Interviewer: The target is a bacterial DNA-binding protein of the MmcQ/YjbR family: MVTRSDVLRYAEENYKTISEHLWDKFPSYEVLRHKHNKKWYAIIMNVPKNKVGLEGDEVIDILDIKCEPEMVAPLSSREGFSRAYHMNKEHWLTVILDGTVSDEEIYSLIDTSYEMTK

The starting binder is a nanobody, numbered sequentially along its chain: QVQLVESGGGSVQAGGSLRLSCVASGDTSRIKYSGWFRQAPGKEREGVAALDTVLYFPYYADSVKGRFTVSLDNAKNTVYLQMNSLKPEDTALYYCAALLRVRVGYGKPEVYDYWGQGTQVTVSA

The predicted pose of the binder on its target:
Amino acid sequence: MVTRSDVLRYAEENYKTISEHLWDKFPSYEVLRHKHNKKWYAIIMNVPKNKVGLEGDEVIDILDIKCEPEMVAPLSSREGFSRAYHMNKEHWLTVILDGTVSDEEIYSLIDTSYEMTK
Amino acid sequence: QVQLVESGGGSVQAGGSLRLSCVASGDTSRIKYSGWFRQAPGKEREGVAALDTVLYFPYYADSVKGRFTVSLDNAKNTVYLQMNSLKPEDTALYYCAALLRVRVGYGKPEVYDYWGQGTQVTVSA
Repeated sequence: MVTRSDVLRYAEENYKTISEHLWDKFPSYEVLRHKHNKKWYAIIMNVPKNKVGLEGDEVIDILDIKCEPEMVAPLSSREGFSRAYHMNKEHWLTVILDGTVSDEEIYSLIDTSYEMTK
Repeated sequence: QVQLVESGGGSVQAGGSLRLSCVASGDTSRIKYSGWFRQAPGKEREGVAALDTVLYFPYYADSVKGRFTVSLDNAKNTVYLQMNSLKPEDTALYYCAALLRVRVGYGKPEVYDYWGQGTQVTVSA
């Protein structure tokens, strides 16, 4: 199961990214961005389950990553994915960090988002 | 560190079907994308189909959409290309390729790391 901490560690170890907190109202939101061009490649947020197509109001962690437009719709219909919360829904995808999506899939999605935004 | 061997090519009449196989050996666990490419005489090598092996997400060239299907059998380290409704313009040498790194544009031949020797597909009118 990939957690918020695992994502942050992955980004630091593989891409030298230190997360940034860019919103005073949302102190636990963490942005992963490229150092040289400042483009965002991932955002970690905590949201109620009912904001991402699940039942209930329990707060869970989610990961937004940039995704090729042709992949957004098919992937968003798979279990553990949702249309992007907060970010542009044509270019971003939400991954629910509850263990449904495998480690390999999550890290591959982060890597792809990183490559797209270089 | 990866070897790829294609098989399943041959001659068929227009409207027929063929199934190509690509067996991978060596450091196969690191393959991120598998691709099928083709080259007709006097033409540039072009992408036909590719598969993101982690997300199991296919790419198809417009000229083959709805006719060709790419798939993977992980247990056999084998990628398949099912070619249906074949046309004379599908005649070409077909290559299997593997890419071990995440890349944008994995339908393009220039990003691939490893290549097979090719298998000939000939479609008669």

How does it sit?

Designer: Mostly against helices. In the binder's CDR2, Val54 rests on target Glu104, Glu105 and Ser108. Binder Leu55 lies against target Glu105 and Leu109, with a backbone hydrogen bond to Arg78, while binder Phe57 covers target Met71 and Pro74. In CDR3, Val102 meets target Asp111 and Thr112, and Val104 meets Glu115 and Met116. All structures and outcomes here are computed, not measured.

Interviewer: Each variant is compared with the parent, the best design so far. Does L55F retain less affinity?

Designer: Yes, less is predicted. Phenylalanine keeps leucine's contacts, and both it and binder Phe57 now reach target Leu75. The added contact does not pay, perhaps because the rigid ring fits less comfortably.

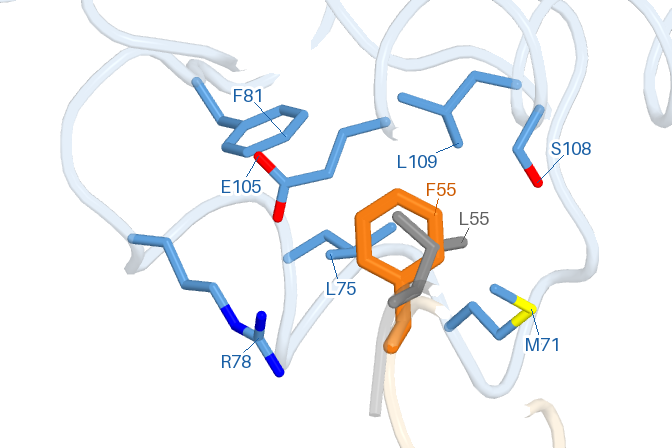
L55F near target Leu75, Arg78, Glu105 and Leu109, with the old side chain gray, the new one orange and target residues blue. Dashes in these pictures mark polar contacts in a single prediction; the description keeps to bonds found in a majority of the models.

Interviewer: Is R103N, in CDR3, harmful or helpful?

Designer: Roughly neutral, as modelled. Arginine only grazes target Glu115 and asparagine makes no lasting contact, so that charge pairing seems to matter little. The parent stays.

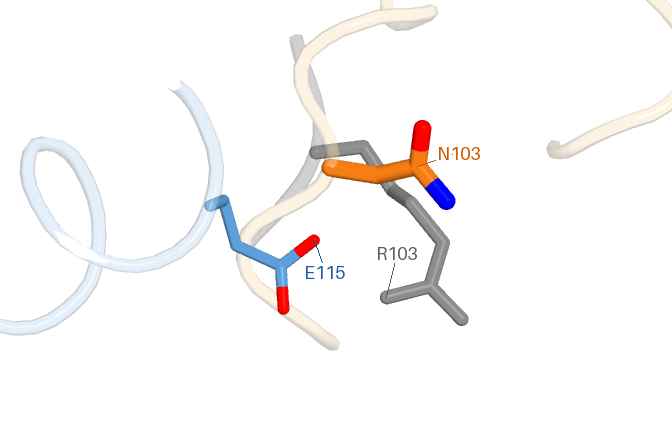
R103N beside target Glu115.

Interviewer: What do Y33L and L55K together do to the interaction?

Designer: They are predicted to loosen it greatly, leaving no reliable pose. Tyr33, in CDR1, only brushes target Thr112. Lysine at 55 would bring a charge against target Leu109, a plausible cost, but the two substitutions cannot be separated.

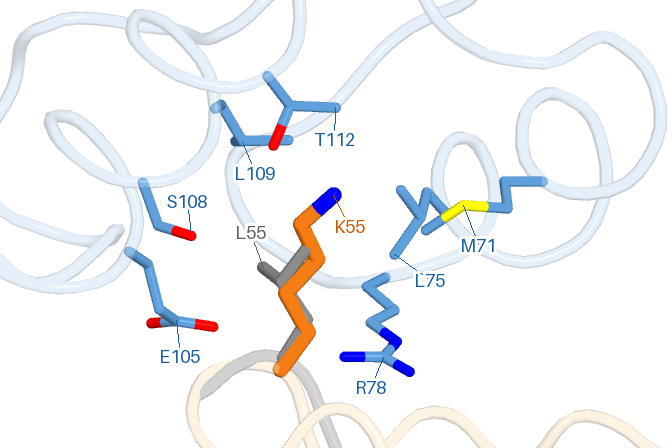
L55K laid onto the parent's pose, near target Arg78, Glu105 and Leu109.

Interviewer: Does V102W bind less or more avidly?

Designer: Far less avidly, by prediction, with no dependable placement. Valine sits against the helix at target Asp111 and Thr112, where tryptophan is probably too bulky.

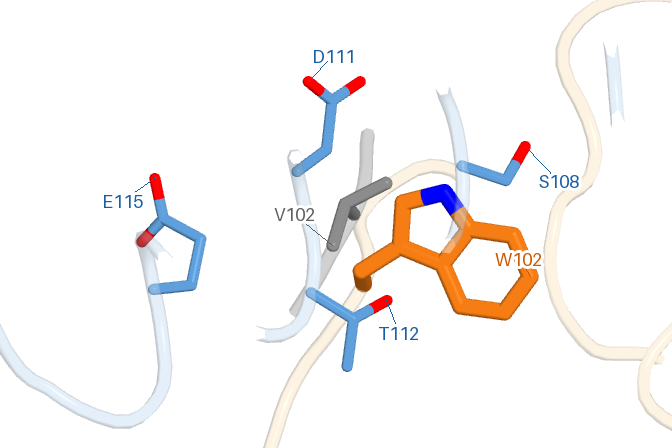
V102W with target Ser108, Asp111, Thr112 and Glu115.

Interviewer: Does the variant with Y56D and F57Y lose affinity?

Designer: Yes, the computed loss is large. Yet position 56 still skims target Arg78, Tyr57 still covers Met71 and Pro74, and binder Tyr59 gains contact with Met71. The contacts do not explain the drop.

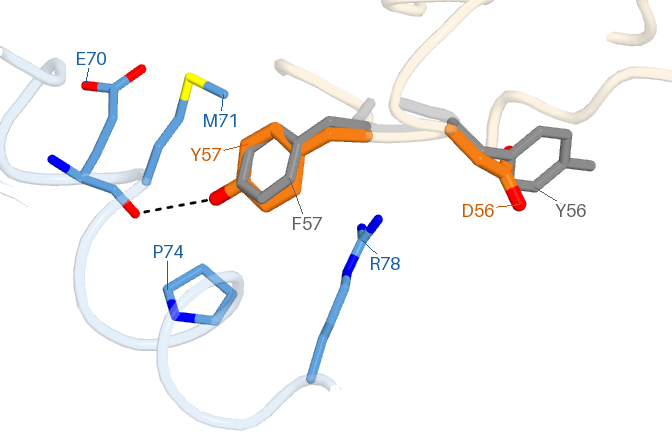
Y56D and F57Y with target Glu70, Met71, Pro74 and Arg78.

Interviewer: Do F57I and V102A together harm or help?

Designer: They are modelled as very harmful, and no convincing pose emerges. Both shrink a contacting side chain, one over target Met71 and Pro74, the other over Asp111 and Thr112. Either loss, or both, could be responsible.

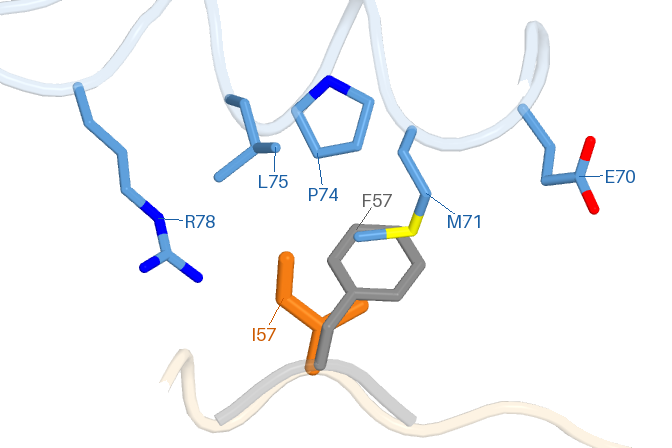
F57I near target Met71, Pro74 and Leu75.

Interviewer: Say what L55T does to the interaction.

Designer: It loosens it sharply in the prediction, and the pose becomes uncertain. Threonine is shorter and more polar than leucine, so it probably cannot replace the nonpolar contact with target Leu109 and the stem of Glu105.

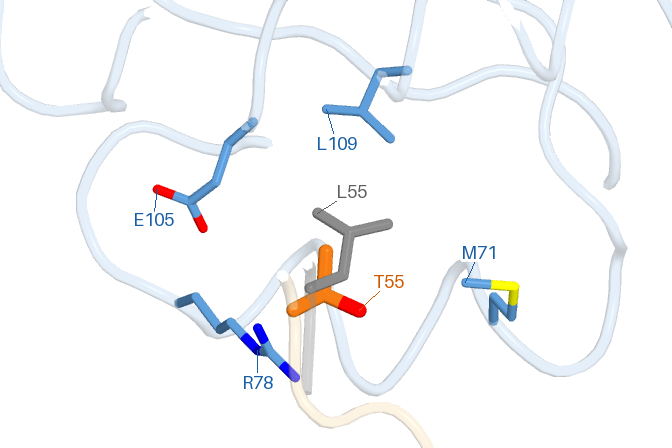
L55T superimposed on the parent's pose, with target Met71, Arg78, Glu105 and Leu109.

Interviewer: With F57Y and R103Y, is binding less or more avid?

Designer: Less avid, as computed. Tyr57 keeps target Met71 and Pro74 and adds a hydrogen bond to the backbone of Glu70, while position 103 loses its faint touch on Glu115. The new bond does not ensure a gain, though neither substitution can be blamed alone.

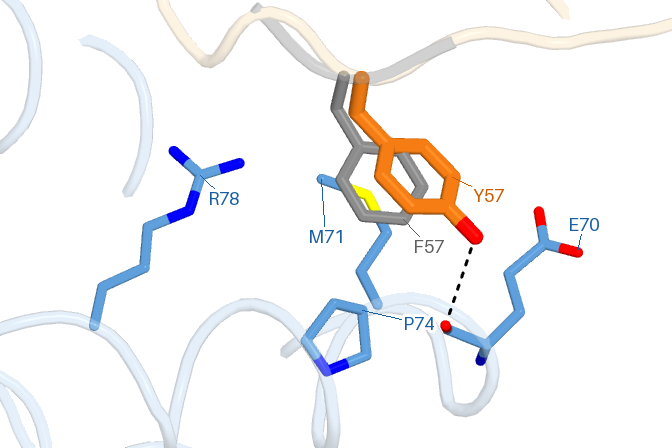
F57Y with target Glu70, Met71, Pro74 and Arg78.

Interviewer: Does V102I retain less affinity?

Designer: Yes, it is expected to. Isoleucine keeps target Asp111 and Thr112 and adds Ser108, while binder Tyr59 picks up Glu70 and Met71. Together with the tryptophan result, this suggests little room beyond valine.

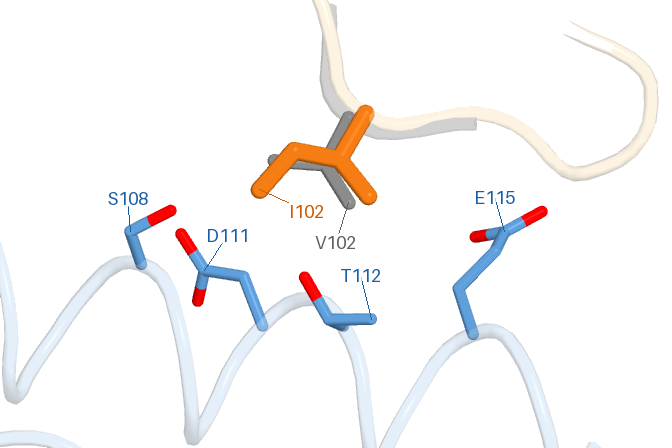
V102I facing target Ser108, Asp111 and Thr112.

Interviewer: Is pairing L55S with F57Y harmful or helpful?

Designer: Very harmful, by prediction, with no trustworthy pose. Serine removes most of the side chain that meets target Glu105 and Leu109. That echoes the threonine result, but Tyr57 may contribute too.

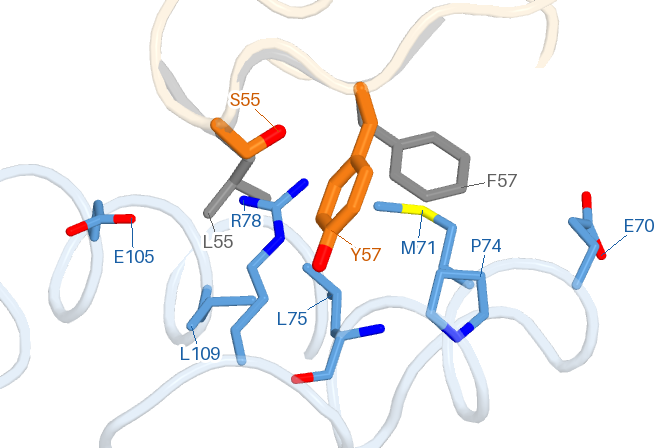
L55S and F57Y laid onto the parent's pose, near target Met71, Pro74, Glu105 and Leu109.

Interviewer: What does G105V, in CDR3, do to the interaction?

Designer: It loosens it, as modelled. Neither glycine nor valine makes steady contact with the target, so contacts offer no explanation. Valine's branched side chain may suit the loop's shape poorly.

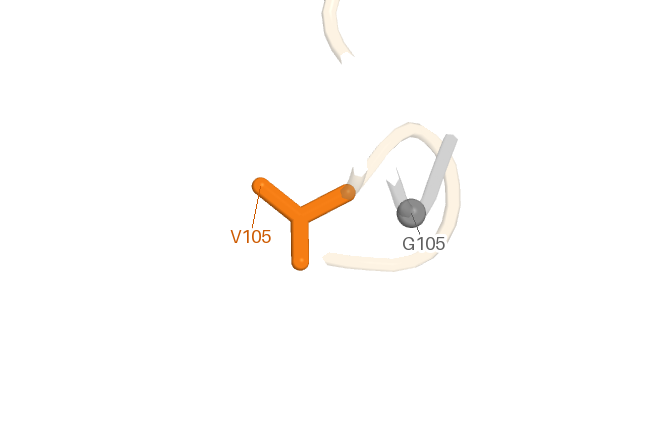
G105V, with no target residue close enough to draw.

Interviewer: Does the variant with S29P and Y56R bind less or more avidly?

Designer: About equally avidly, in the prediction. Position 29, in CDR1, has no stable target contact either way, and arginine at 56 grazes target Arg78 as tyrosine does. The starting design remains the parent.

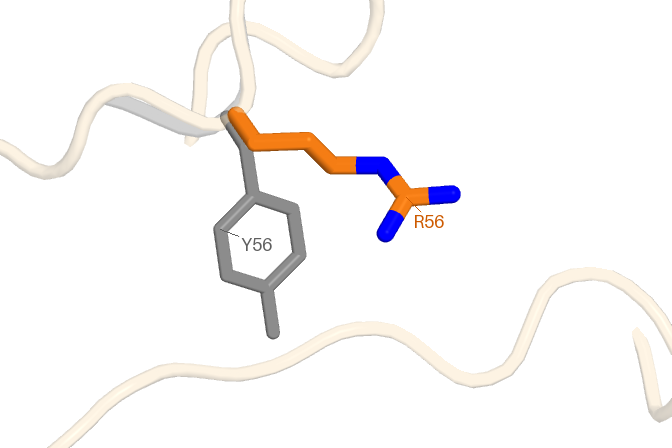
Y56R, with no target residue near enough to show.

Interviewer: Does the variant with Y56I and G105D hold less affinity?

Designer: No, it is predicted to hold more, and it becomes the parent. Position 56 goes from brushing target Arg78 to forming a backbone hydrogen bond with it, and binder Tyr59 settles against Met71. Asp105 makes no steady target contact. CDR2 may be better seated, but neither substitution can take the credit alone.

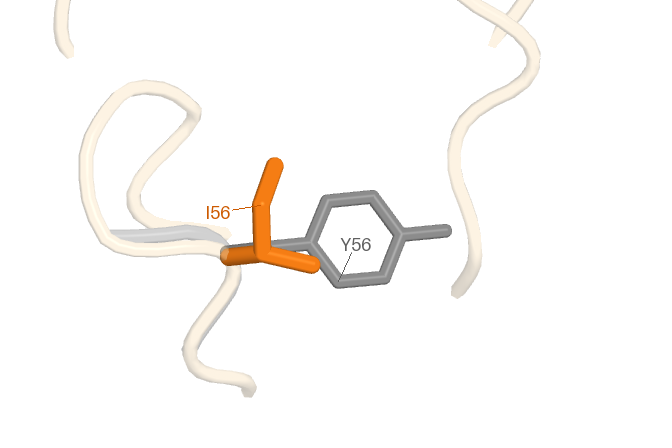
Y56I, with no target residue within drawing range.

Interviewer: Is Y59F, in CDR2, harmful or helpful?

Designer: Helpful, as computed, so it is carried forward with Y56I and G105D. Tyrosine touches target Met71, whereas phenylalanine reaches Glu70 as well, as does binder Phe57. Losing the hydroxyl may let the ring nestle against the helix without burying a polar group.

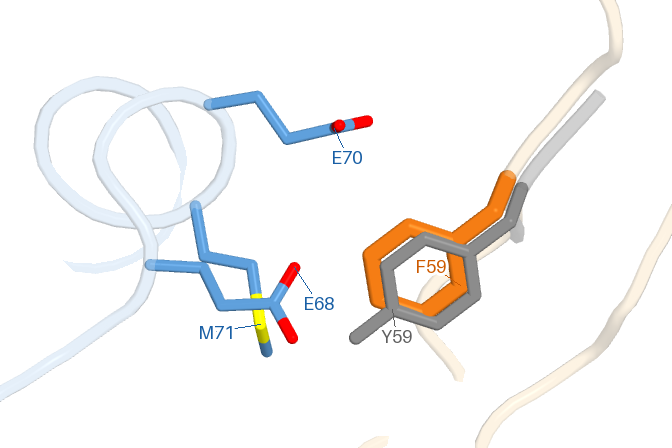
Y59F with target Glu68, Glu70 and Met71.

Interviewer: Say what F57N does to the interaction.

Designer: The predicted loosening is large, and no firm pose remains. The parent's ring spans target Glu70, Met71 and Pro74. Small, polar asparagine is probably a poor cover for that largely nonpolar surface.

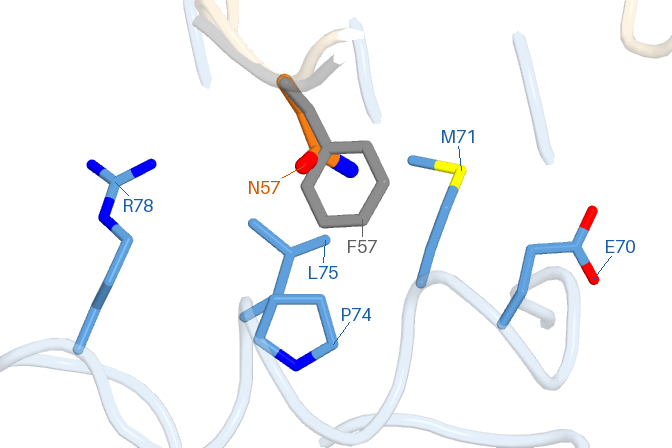
F57N near target Glu70, Met71 and Pro74.

Interviewer: Does L55R bind less or more avidly?

Designer: Much less avidly, as modelled, without a reliable pose. Arginine might seem a partner for target Glu105, but it would also bring positive charge near Arg78 and nonpolar Leu109. The site appears to prefer hydrophobic packing.

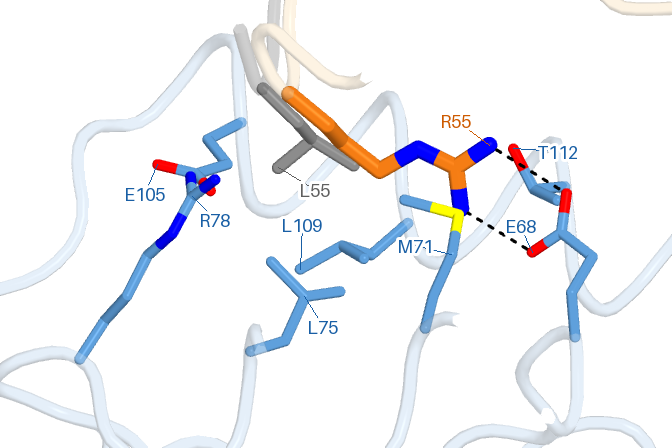
L55R among target Leu75, Arg78, Glu105 and Leu109.

Interviewer: Does combining L55F with F57T retain less affinity?

Designer: Yes, far less is predicted, and the placement is unresolved. On the starting design, L55F alone costs less and keeps its pose. That points toward losing the ring over target Glu70, Met71 and Pro74, although the parents differ.

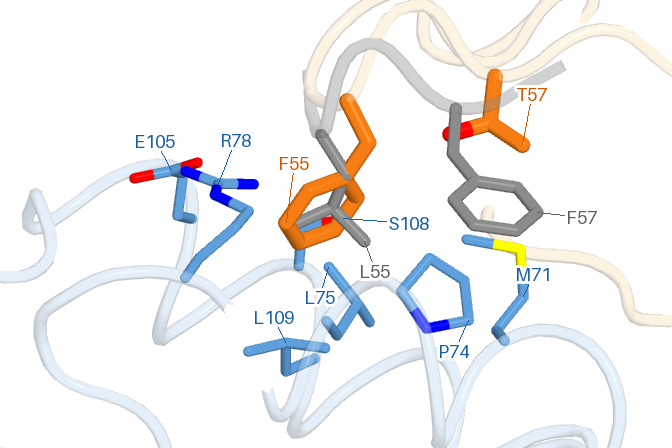
L55F and F57T with target Met71, Pro74, Glu105 and Leu109.

Interviewer: Is Y106E, in CDR3, harmful or helpful?

Designer: Harmful, by prediction. Tyrosine lies against target Glu68 and hydrogen-bonds to it. Glutamate gives up both contacts and puts one negative charge near another, which probably repels.

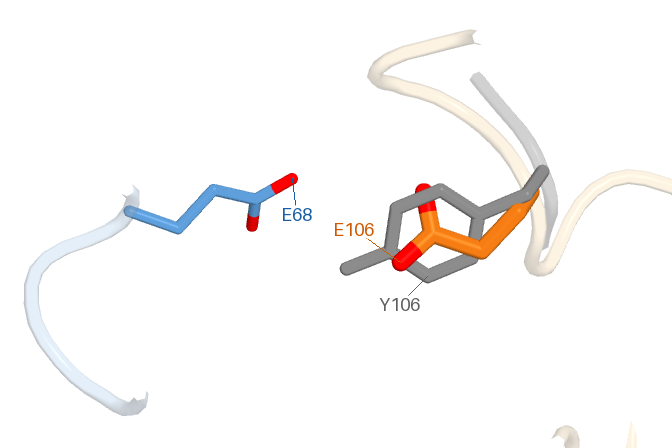
Y106E beside target Glu68.

Interviewer: Which design is best overall?

Designer: The one carrying Y56I, Y59F and G105D, predicted to bind far better than the start, with a confidently modelled interface: QVQLVESGGGSVQAGGSLRLSCVASGDTSRIKYSGWFRQAPGKEREGVAALDTVLIFPFYADSVKGRFTVSLDNAKNTVYLQMNSLKPEDTALYYCAALLRVRVDYGKPEVYDYWGQGTQVTVSA

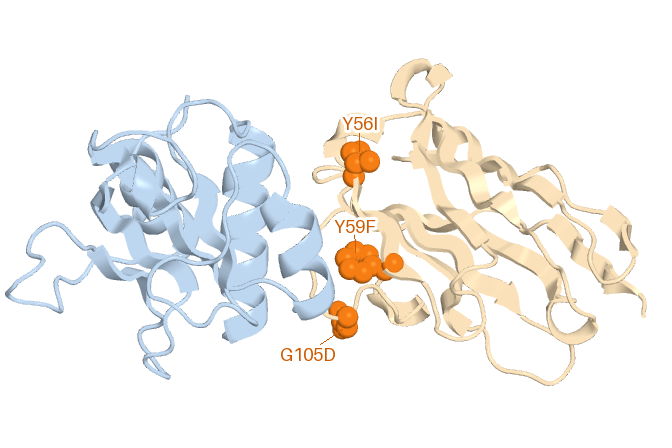
The whole final complex, with the target pale blue, the binder pale orange and the side chains that differ from the start as orange spheres.

Interviewer: What does this target want from a binder?

Designer: The predictions favor a hydrophobic CDR2: leucine at 55 against target Glu105 and Leu109, phenylalanines at 57 and 59 over Glu70 and Met71, and backbone hydrogen bonds from 55 and 56 to Arg78. Ile56 and Asp105 are supported only as a pair. In CDR3, they favor compact valine at 102 against target Asp111, Thr112 and Glu115, and tyrosine at 106 for Glu68. Binder Val54 and Val104 add packing, and Lys32 hydrogen-bonds to target Ser108, but these three are never varied. Position 103 tolerates losing its charge.

They argue against polar, charged or aromatic replacements at 55, a small polar residue at 57, extra bulk at 102, valine at 105 and negative charge at 106. Although this face of the target is rich in acidic residues, the modelled binder relies mainly on well-fitted nonpolar side chains.